Biochemist: A tryptophan sits at the end of a helix in this site on the MurNAc-LAA domain of CwlM, an N-acetylmuramoyl-L-alanine amidase from Bacillus licheniformis.

The target is: IFIDPGHGGSDTGASANGLQEKQLTLQTALALRNMLLNEYQNVSVLLSRTSDQTVSLTQRTNAANSWGADYFLSIHMNAGGGTGFEDYIYPGVGAPTTTYRDIMHEEILKVVDFRDRGKKTANFHVLRETAMPALLTENGFVDNTNDAEKLKSSAFIQSIARGHANGLA

The starting minibinder, 89 residues long, is: VNPFKFSKMGGDAYRGMALLFIDLLIQYAEQQIAFAKRAGDTRRAKALARILKEVKALRKKVEKAKPSEMEKYGKEFNALHNRIMRALQ

Computed backbone of the complex, before any changes:
Amino acid sequence: IFIDPGHGGSDTGASANGLQEKQLTLQTALALRNMLLNEYQNVSVLLSRTSDQTVSLTQRTNAANSWGADYFLSIHMNAGGGTGFEDYIYPGVGAPTTTYRDIMHEEILKVVDFRDRGKKTANFHVLRETAMPALLTENGFVDNTNDAEKLKSSAFIQSIARGHANGLA
Amino acid sequence: VNPFKFSKMGGDAYRGMALLFIDLLIQYAEQQIAFAKRAGDTRRAKALARILKEVKALRKKVEKAKPSEMEKYGKEFNALHNRIMRALQ
């Protein structure tokens, strides 16, 4: 499993309400990795970054492809005036990507209190250029006051990571 | 499987990719050390820890490497990767 915490380093991602997306994505990814490694014995979990580092989109996809990961998961937070959770796969892909996305979508929303914004498709670089089933999750809006209050809670970040871990199991 | 191969490339793009592959090997070695400790295999854990130290040292060399040095550091990376795989046998 290859986990891609979005942004990092010089790329803060979305910033609002005292939050920076790059920090939230890393916190979530590290919590997710710890859950997977502690609860399962036959899993390898590699991150595109483990600290506040600049990583290009090409670096993220080349690393996952060269490692030969079985699944690619990009973790993001949203901005732009909405609220809730959404996820993305590459347009036109079929099974197993669609099946894995359906499981991930359901399991995440069971444990996180976010509005369900739906299952979507987009021509995102990391979804297009990876050679394995890939998912990108948008875990709340940093510019929404209610979502931001949730995202400031370390317990809520753990819940986001738990939802992802349950879906990957 | 050996997912990492260095090739001669120009400039900062090659350094960035090399550092990322080294960081992936570090993550992998750390996970294998943790699994070895949980299994009570202290000999394997210590062997992997020594190799990991050398991988971290290589990372520092690559951070400051001249383009002319990158081929030799790629060979060092491959040797360290192979040593880790042998320690897991």

How do they meet?

Structural biologist: Every structure and outcome here is a computed prediction, untested by experiment. The binder's first helix lies across the site, with its Tyr28 against that tryptophan, target Trp67. Binder Met17, Leu20, Phe21 and Leu24 cover the target helix from Gln59 to Ser66 and its neighbors, while binder Gln27, Gln31 and Arg38 hydrogen-bond to the target's backbone.

Biochemist: What happens with binder His81 to Arg?

Structural biologist: His81, in the third helix, has no lasting contact with the target. The candidate scores above the start and becomes the working design. Arg81 makes no lasting contact either, so the interface doesn't explain the gain.

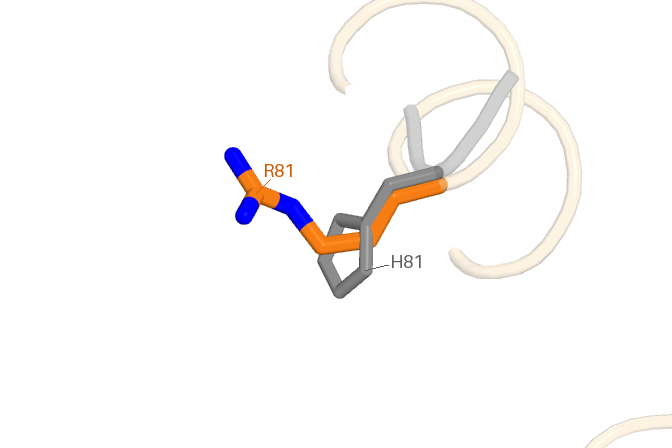
Binder His81 to Arg, with the old side chain gray and the new one orange; target residues, blue in the close-ups, are too distant to appear here. Each close-up shows one of several predicted models, with close polar atoms joined by dashes; only those that persist from model to model count as bonds in the text.

Biochemist: And Asp23 to His, Leu24 to Ile and Gln31 to Leu, in the first helix?

Structural biologist: Asp23 grazes target Gln53, and Leu24 nestles among target Phe2, Leu46, Ala63 and Trp67. Gln31 touches target Leu37 and hydrogen-bonds to the Val45 backbone. Computed binding goes down sharply, and the binder has no reliable placement. Leucine cannot make that hydrogen bond, which is one plausible cause among the three changes.

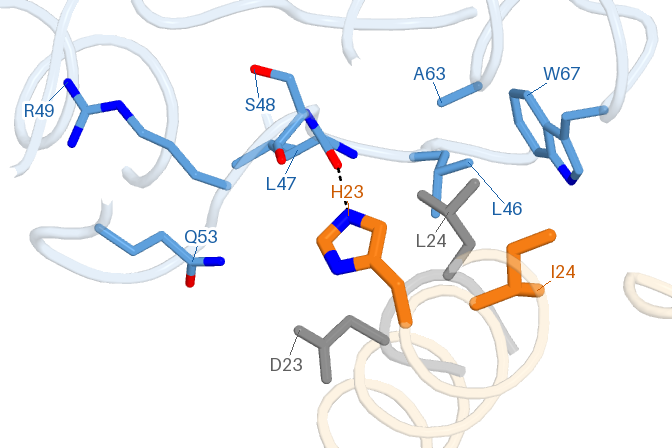
Binder Leu24 to Ile and Asp23 to His, near target Leu46, Gln53, Ala63 and Trp67.

Biochemist: What about Gly16 to Ser with Phe21 to Met?

Structural biologist: Gly16 only brushes target Gln59, and Phe21 rests on target Ser66. Computed binding goes up, and both substitutions are kept. Ser16 still only brushes Gln59, but Met21 reaches target Ala63 and Trp67 as well as Ser66. Binder Val1, Phe6 and Met17 also gain contacts along that helix. Flexible methionine may fit it better than a rigid ring, though replacing glycine could also steady the binder's helix.

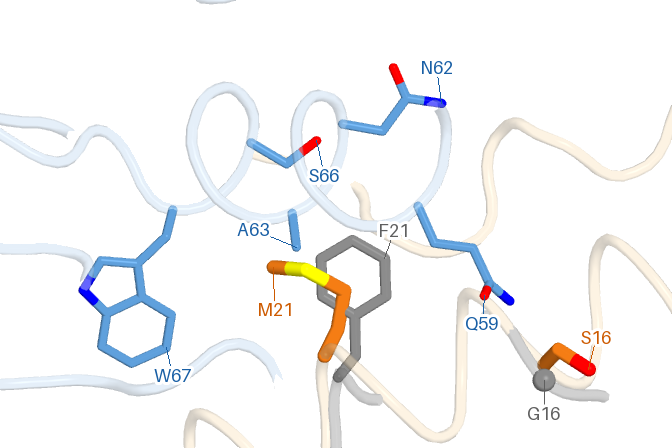
Binder Phe21 to Met and Gly16 to Ser, beside target Gln59, Ala63, Ser66 and Trp67.

Biochemist: How do Tyr28 to His and Phe77 to Tyr fare?

Structural biologist: Tyr28 lies against target Ser44 and Trp67, while Phe77, in the third helix, is off the interface. This candidate scores above the working design and replaces it. His28 keeps the tryptophan contact and adds a hydrogen bond to Ser44, Tyr77 just reaches Trp67, and binder Val1 leaves the target. A ring that both packs and hydrogen-bonds probably suits this spot, although Tyr77 may contribute.

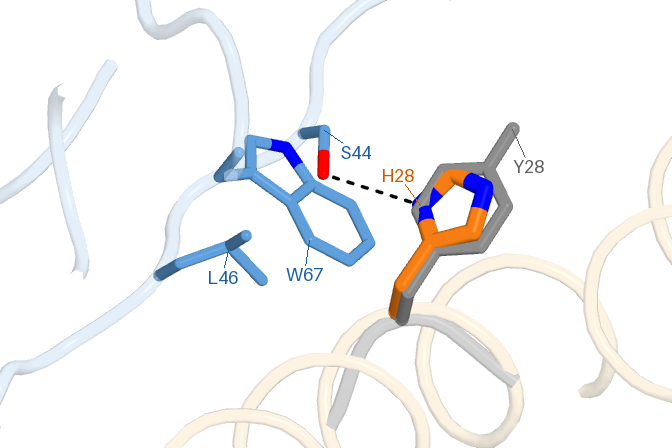
Binder Tyr28 to His, with target Ser44, Leu46 and Trp67.

Biochemist: And Leu20 to Tyr with Arg43 to Lys?

Structural biologist: Leu20 sits against target Ser48, Gln59 and Ala63; Arg43, in the second helix, has no stable target contact. The pair scores far below the working design. Tyr20 adds a contact with target Val55 and a hydrogen bond to the Ser48 backbone, and other contacts appear nearby. However, binder Met17 and Met21 both lose target Ala63, and Met21 loses Ser66. The larger ring may be displacing the methionines.

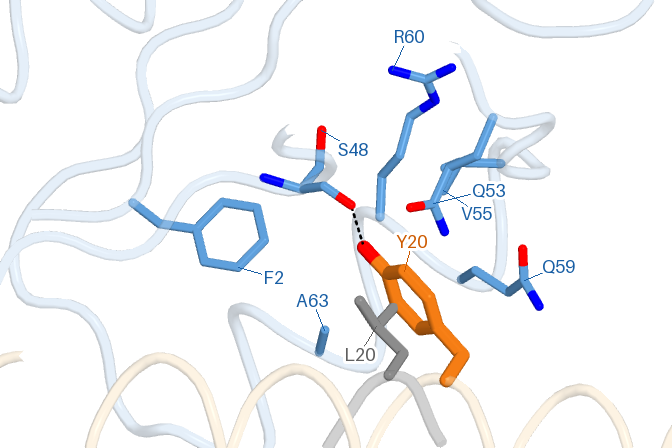
Binder Leu20 to Tyr, among target Ser48, Val55, Gln59 and Ala63.

Biochemist: What does Met17 to Asn do alone?

Structural biologist: Met17 lies along target Gln59, Asn62 and Ala63. Computed binding goes down steeply, leaving no dependable arrangement of the complex. Short, polar asparagine presumably cannot replace methionine's long nonpolar surface against that helix.

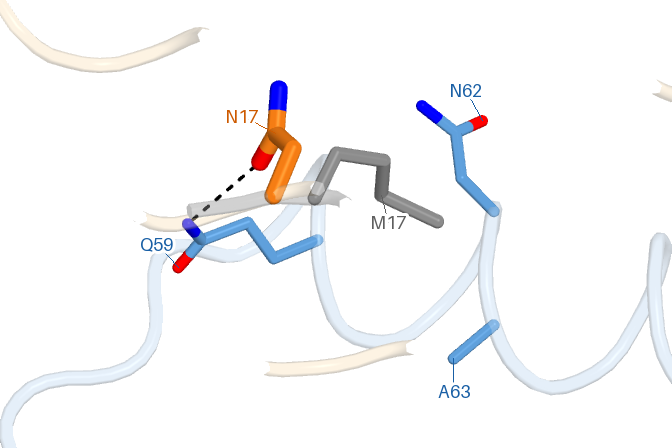
Binder Met17 to Asn, beside target Gln59, Asn62 and Ala63.

Biochemist: What about Ile22 to Thr, His28 to Phe and Arg81 back to His?

Structural biologist: Ile22 is off the interface, His28 bridges target Ser44 and Trp67, and Arg81 now skims Trp67. The candidate scores far below the working design. Phe28 touches both partners without the hydrogen bond, and His81 leans on Trp67. Binder Met21 loses that tryptophan, and binder Gln27 loses target Thr50. The missing bond may matter, but this also reverses an earlier gain.

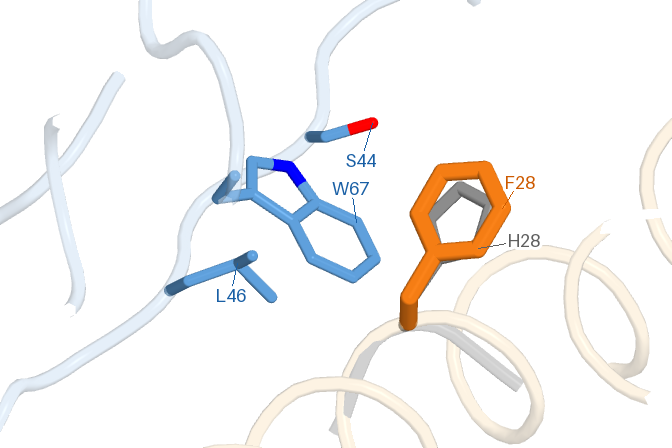
Binder His28 to Phe, with target Ser44, Leu46 and Trp67.

Biochemist: And Met17 to His, Leu24 to Tyr and Leu25 to Tyr?

Structural biologist: Met17 covers the target helix, Leu24 fills the nonpolar patch around target Phe2 and Leu46, and Leu25 touches target Trp67. Computed binding goes far down, and the binder's position becomes uncertain. Three rings bearing polar groups may be too bulky for this closely packed surface.

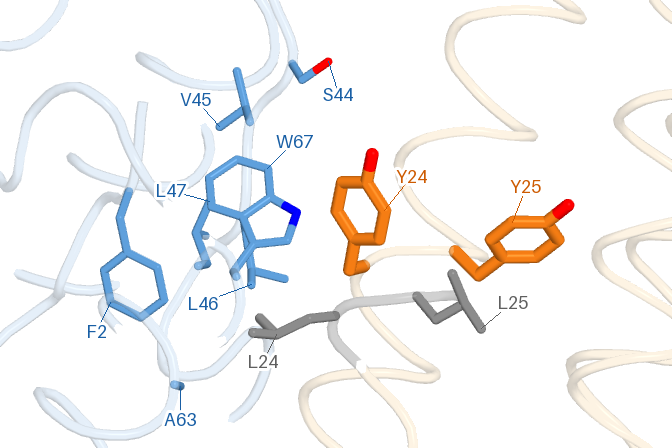
Binder Leu24 to Tyr and Leu25 to Tyr, near target Phe2, Leu46, Ala63 and Trp67.

Biochemist: How about Phe35 to His with Ala87 to Val?

Structural biologist: Phe35, late in the first helix, contacts target Leu37, Gln41 and Val43; Ala87, in the third, has no target partner. Together they score below the working design. His35 hydrogen-bonds to the Gln41 backbone but gives up Leu37 and Val43. Binder Arg38 also loses its bond to Leu37, and Met21 leaves target Trp67. The leucine and valine probably favor the more hydrophobic ring.

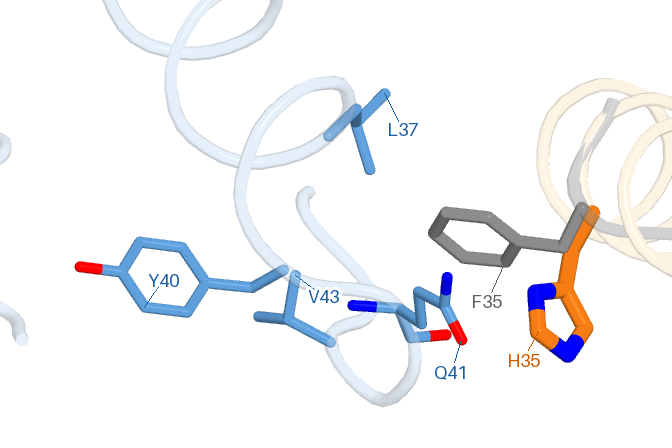
Binder Phe35 to His, beside target Leu37, Tyr40, Gln41 and Val43.

Biochemist: What of His28 to Phe, Gln31 to Ser and Arg38 to Ile?

Structural biologist: All three old residues hydrogen-bond to the target: His28 to Ser44, Gln31 to the Val45 backbone, and Arg38 to the backbone of Leu37 and Tyr40. This candidate scores far below the working design, with no trustworthy docking. Removing several polar anchors at once likely leaves little to align the helix.

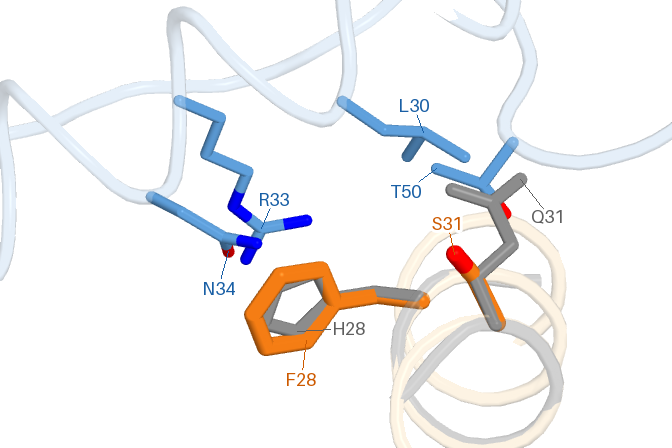
Binder His28 to Phe and Gln31 to Ser, with the old binder overlaid on the new pose, near target Leu30, Arg33, Asn34 and Thr50.

Biochemist: And Ser7 to Lys, Met85 to Lys and Ala87 to Val?

Structural biologist: Ser7 is in the binder's opening loop and the others are in its third helix, none in steady contact with the target. Computed binding goes up slightly, so all three carry forward. The new residues also stay off the interface, but binder Gln32 gains a hydrogen bond to the target's Val43 backbone, and Arg81 settles against target Trp67. Any benefit seems indirect.

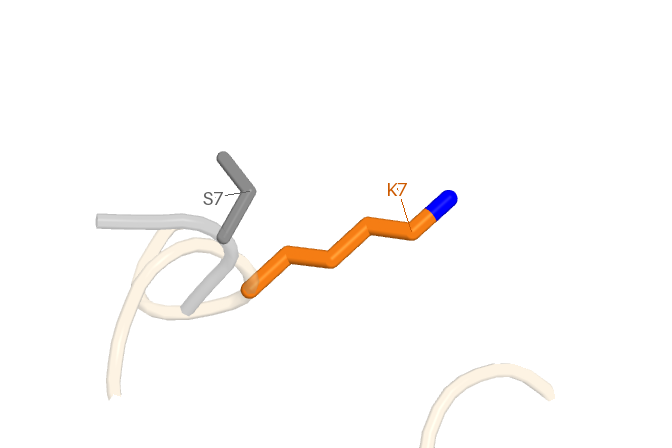
Binder Ser7 to Lys, with no target residue near enough to show.

Biochemist: What happens with His28 to Thr and Phe35 to Ile?

Structural biologist: His28 holds target Ser44 and Trp67, and Phe35 covers target Leu37, Gln41 and Val43. Computed binding goes down heavily, and no clear binding mode remains. Both replacements are smaller and beta-branched, so they may fall short of their partners while also weakening the helix.

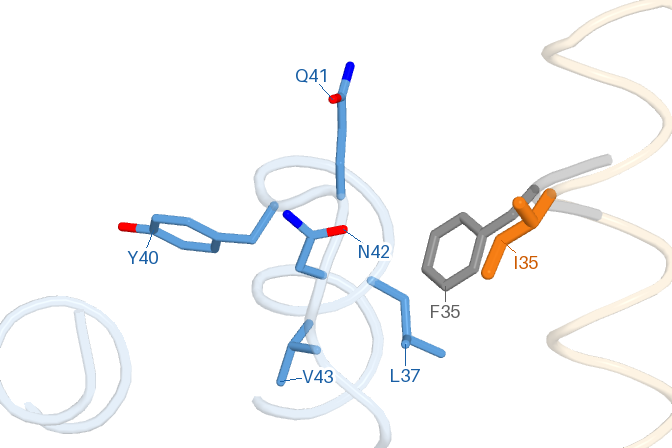
Binder Phe35 to Ile, near target Leu37, Gln41 and Val43.

Biochemist: And His28 back to Tyr, with Arg38 to Ser?

Structural biologist: His28 has the same two partners, and Arg38 bonds to the target's Leu37 backbone. The candidate scores below the working design. Tyr28 packs without bonding to target Ser44, and Ser38 loses touch with the target. Binder Ser16 gains a bond to target Gln59, but binder Gln32 and Phe35 both lose target Val43, suggesting that this end of the helix loosens.

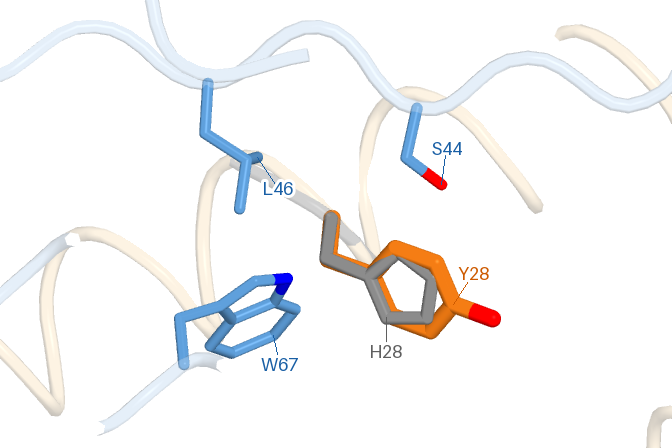
Binder His28 to Tyr, with target Ser44, Leu46 and Trp67.

Biochemist: What about Pro3 to Glu with His28 to Phe?

Structural biologist: Pro3, in the opening loop, has no regular target partner, while His28 spans target Ser44 and Trp67. Computed binding goes down. Glu3 finds no partner, and Phe28 again packs without the hydrogen bond. The loop's contacts shift toward target Ser66 and Trp67, while binder Phe6, Gln32 and Phe35 lose contacts. This fits a preference for histidine, though the loop change could share the blame.

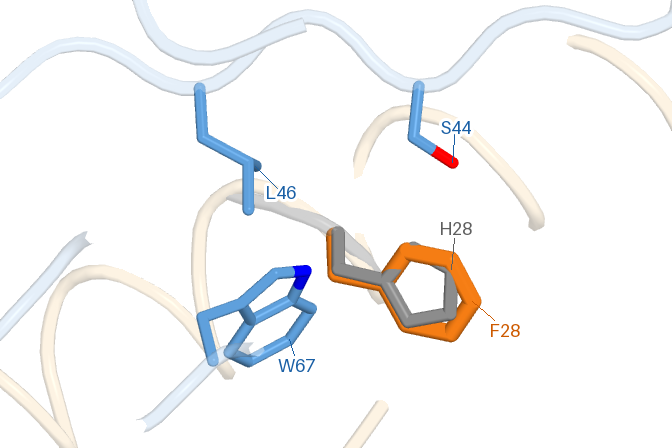
Binder His28 to Phe, beside target Ser44, Leu46 and Trp67.

Biochemist: How do Lys8 to Asn, Ile22 to Ser and Lys56 to Gln fare?

Structural biologist: They sit in the opening loop, first helix and second helix respectively, all off the interface. The candidate scores above the working design and takes its place. None of the new side chains engages the target, although the backbone of binder Pro3 gains a hydrogen bond to target Ser66. The contacts don't reveal which substitution helps.

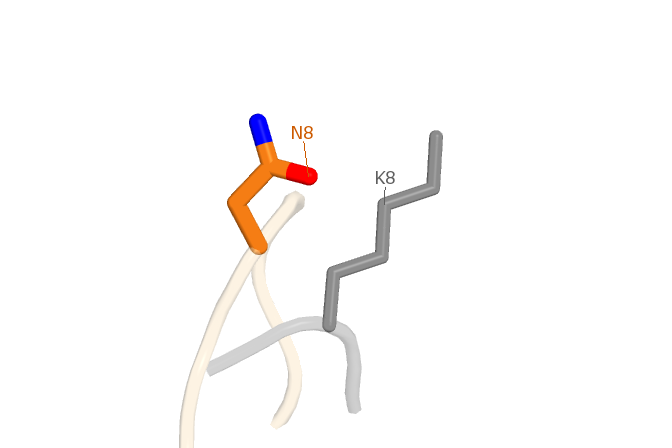
Binder Lys8 to Asn, with the old binder overlaid on the new pose and no target residue near enough to show.

Biochemist: And Leu20 to Val with Leu24 to Ile?

Structural biologist: Leu20 contacts target Ser48, Gln59 and Ala63, and Leu24 contacts target Phe2, Leu46, Ala63 and Trp67. Computed binding goes down. Ile24 keeps those partners, but Val20 loses Ser48 and only skims the others. Binder Ser16 and Gln27 gain contacts, while Gln32 and Arg38 each lose a hydrogen bond. Valine is probably too short, though isoleucine's different shape may also cost something.

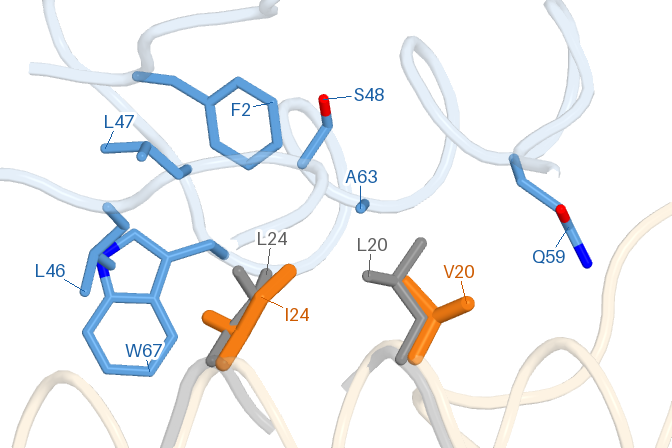
Binder Leu24 to Ile and Leu20 to Val, among target Phe2, Leu46, Ser48, Gln59, Ala63 and Trp67.

Biochemist: What about Gln27 to Val and His28 to Thr?

Structural biologist: Gln27 touches target Leu46 and Thr50 and bonds to the Leu47 backbone; His28 engages target Ser44 and Trp67. The pair scores far below the working design, and the binder cannot be placed with confidence. Valine has no side-chain hydrogen bond to offer and threonine has no ring, so the hold on the target strand probably fails.

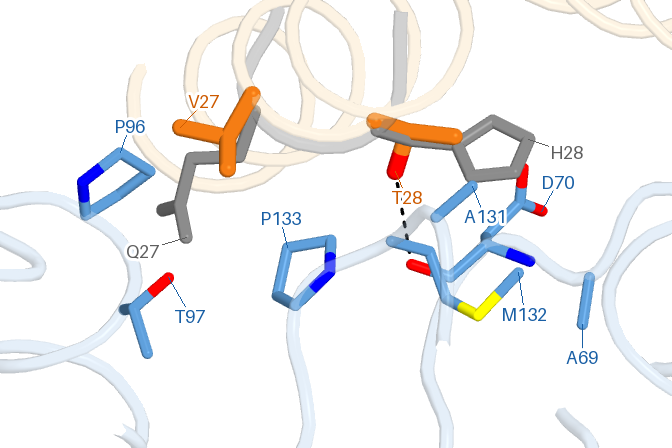
Binder Gln27 to Val and His28 to Thr, with the old binder overlaid on the new pose, near target Ala69, Asp70, Pro96 and Met132.

Biochemist: And His28 to Leu with Gln31 to Trp?

Structural biologist: His28 bonds to target Ser44 beside Trp67, and Gln31 to the target's Val45 backbone beside Leu37. Computed binding goes down sharply, with no convincing pose. Extra hydrophobic surface apparently cannot stand in for those hydrogen bonds, and tryptophan may not fit.

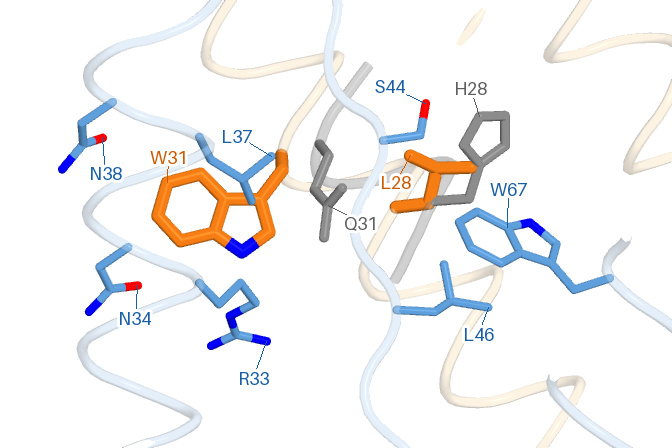
Binder Gln31 to Trp and His28 to Leu, near target Leu37, Ser44, Leu46 and Trp67.

Biochemist: Which design comes out best overall?

Structural biologist: The working design, carrying Ser7 to Lys, Lys8 to Asn, Gly16 to Ser, Phe21 to Met, Ile22 to Ser, Tyr28 to His, Lys56 to Gln, Phe77 to Tyr, His81 to Arg, Met85 to Lys and Ala87 to Val. It scores far above the start, and its interface is predicted with moderate confidence.

Its sequence is: VNPFKFKNMGGDAYRSMALLMSDLLIQHAEQQIAFAKRAGDTRRAKALARILKEVQALRKKVEKAKPSEMEKYGKEYNALRNRIKRVLQ

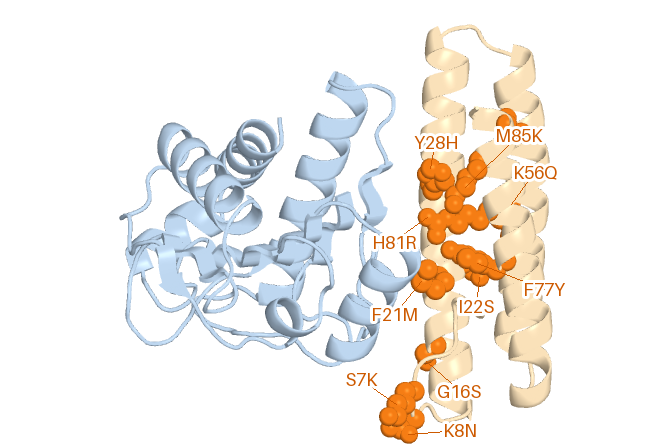
The final complex, with the target pale blue, the binder pale orange and side chains that differ from the start as orange spheres.

Biochemist: So what does this target want from a binder?

Structural biologist: The predictions favor a helix that combines nonpolar packing with a row of hydrogen bonds. Binder Met17, Leu20, Met21, Leu24 and Leu25 supply long, nonaromatic side chains around target Ala63 and Trp67. Binder Gln27, Gln31 and Gln32 bond to the target backbone from Val43 to Leu47, and Arg38 continues the row at target Leu37 and Tyr40. Binder position 28 favors histidine, which packs against the tryptophan while bonding to target Ser44, and position 35 favors a hydrophobic ring. At the rim, binder Arg81 ends up against Trp67 and bonded to its backbone.

The predictions argue against a short polar residue at binder position 17, tyrosine or beta-branched residues at 20 and 24, and trading the hydrogen-bonding side chains for shorter or nonpolar ones. Of those warnings, only the first rests on a lone substitution; the others are inferred from combinations.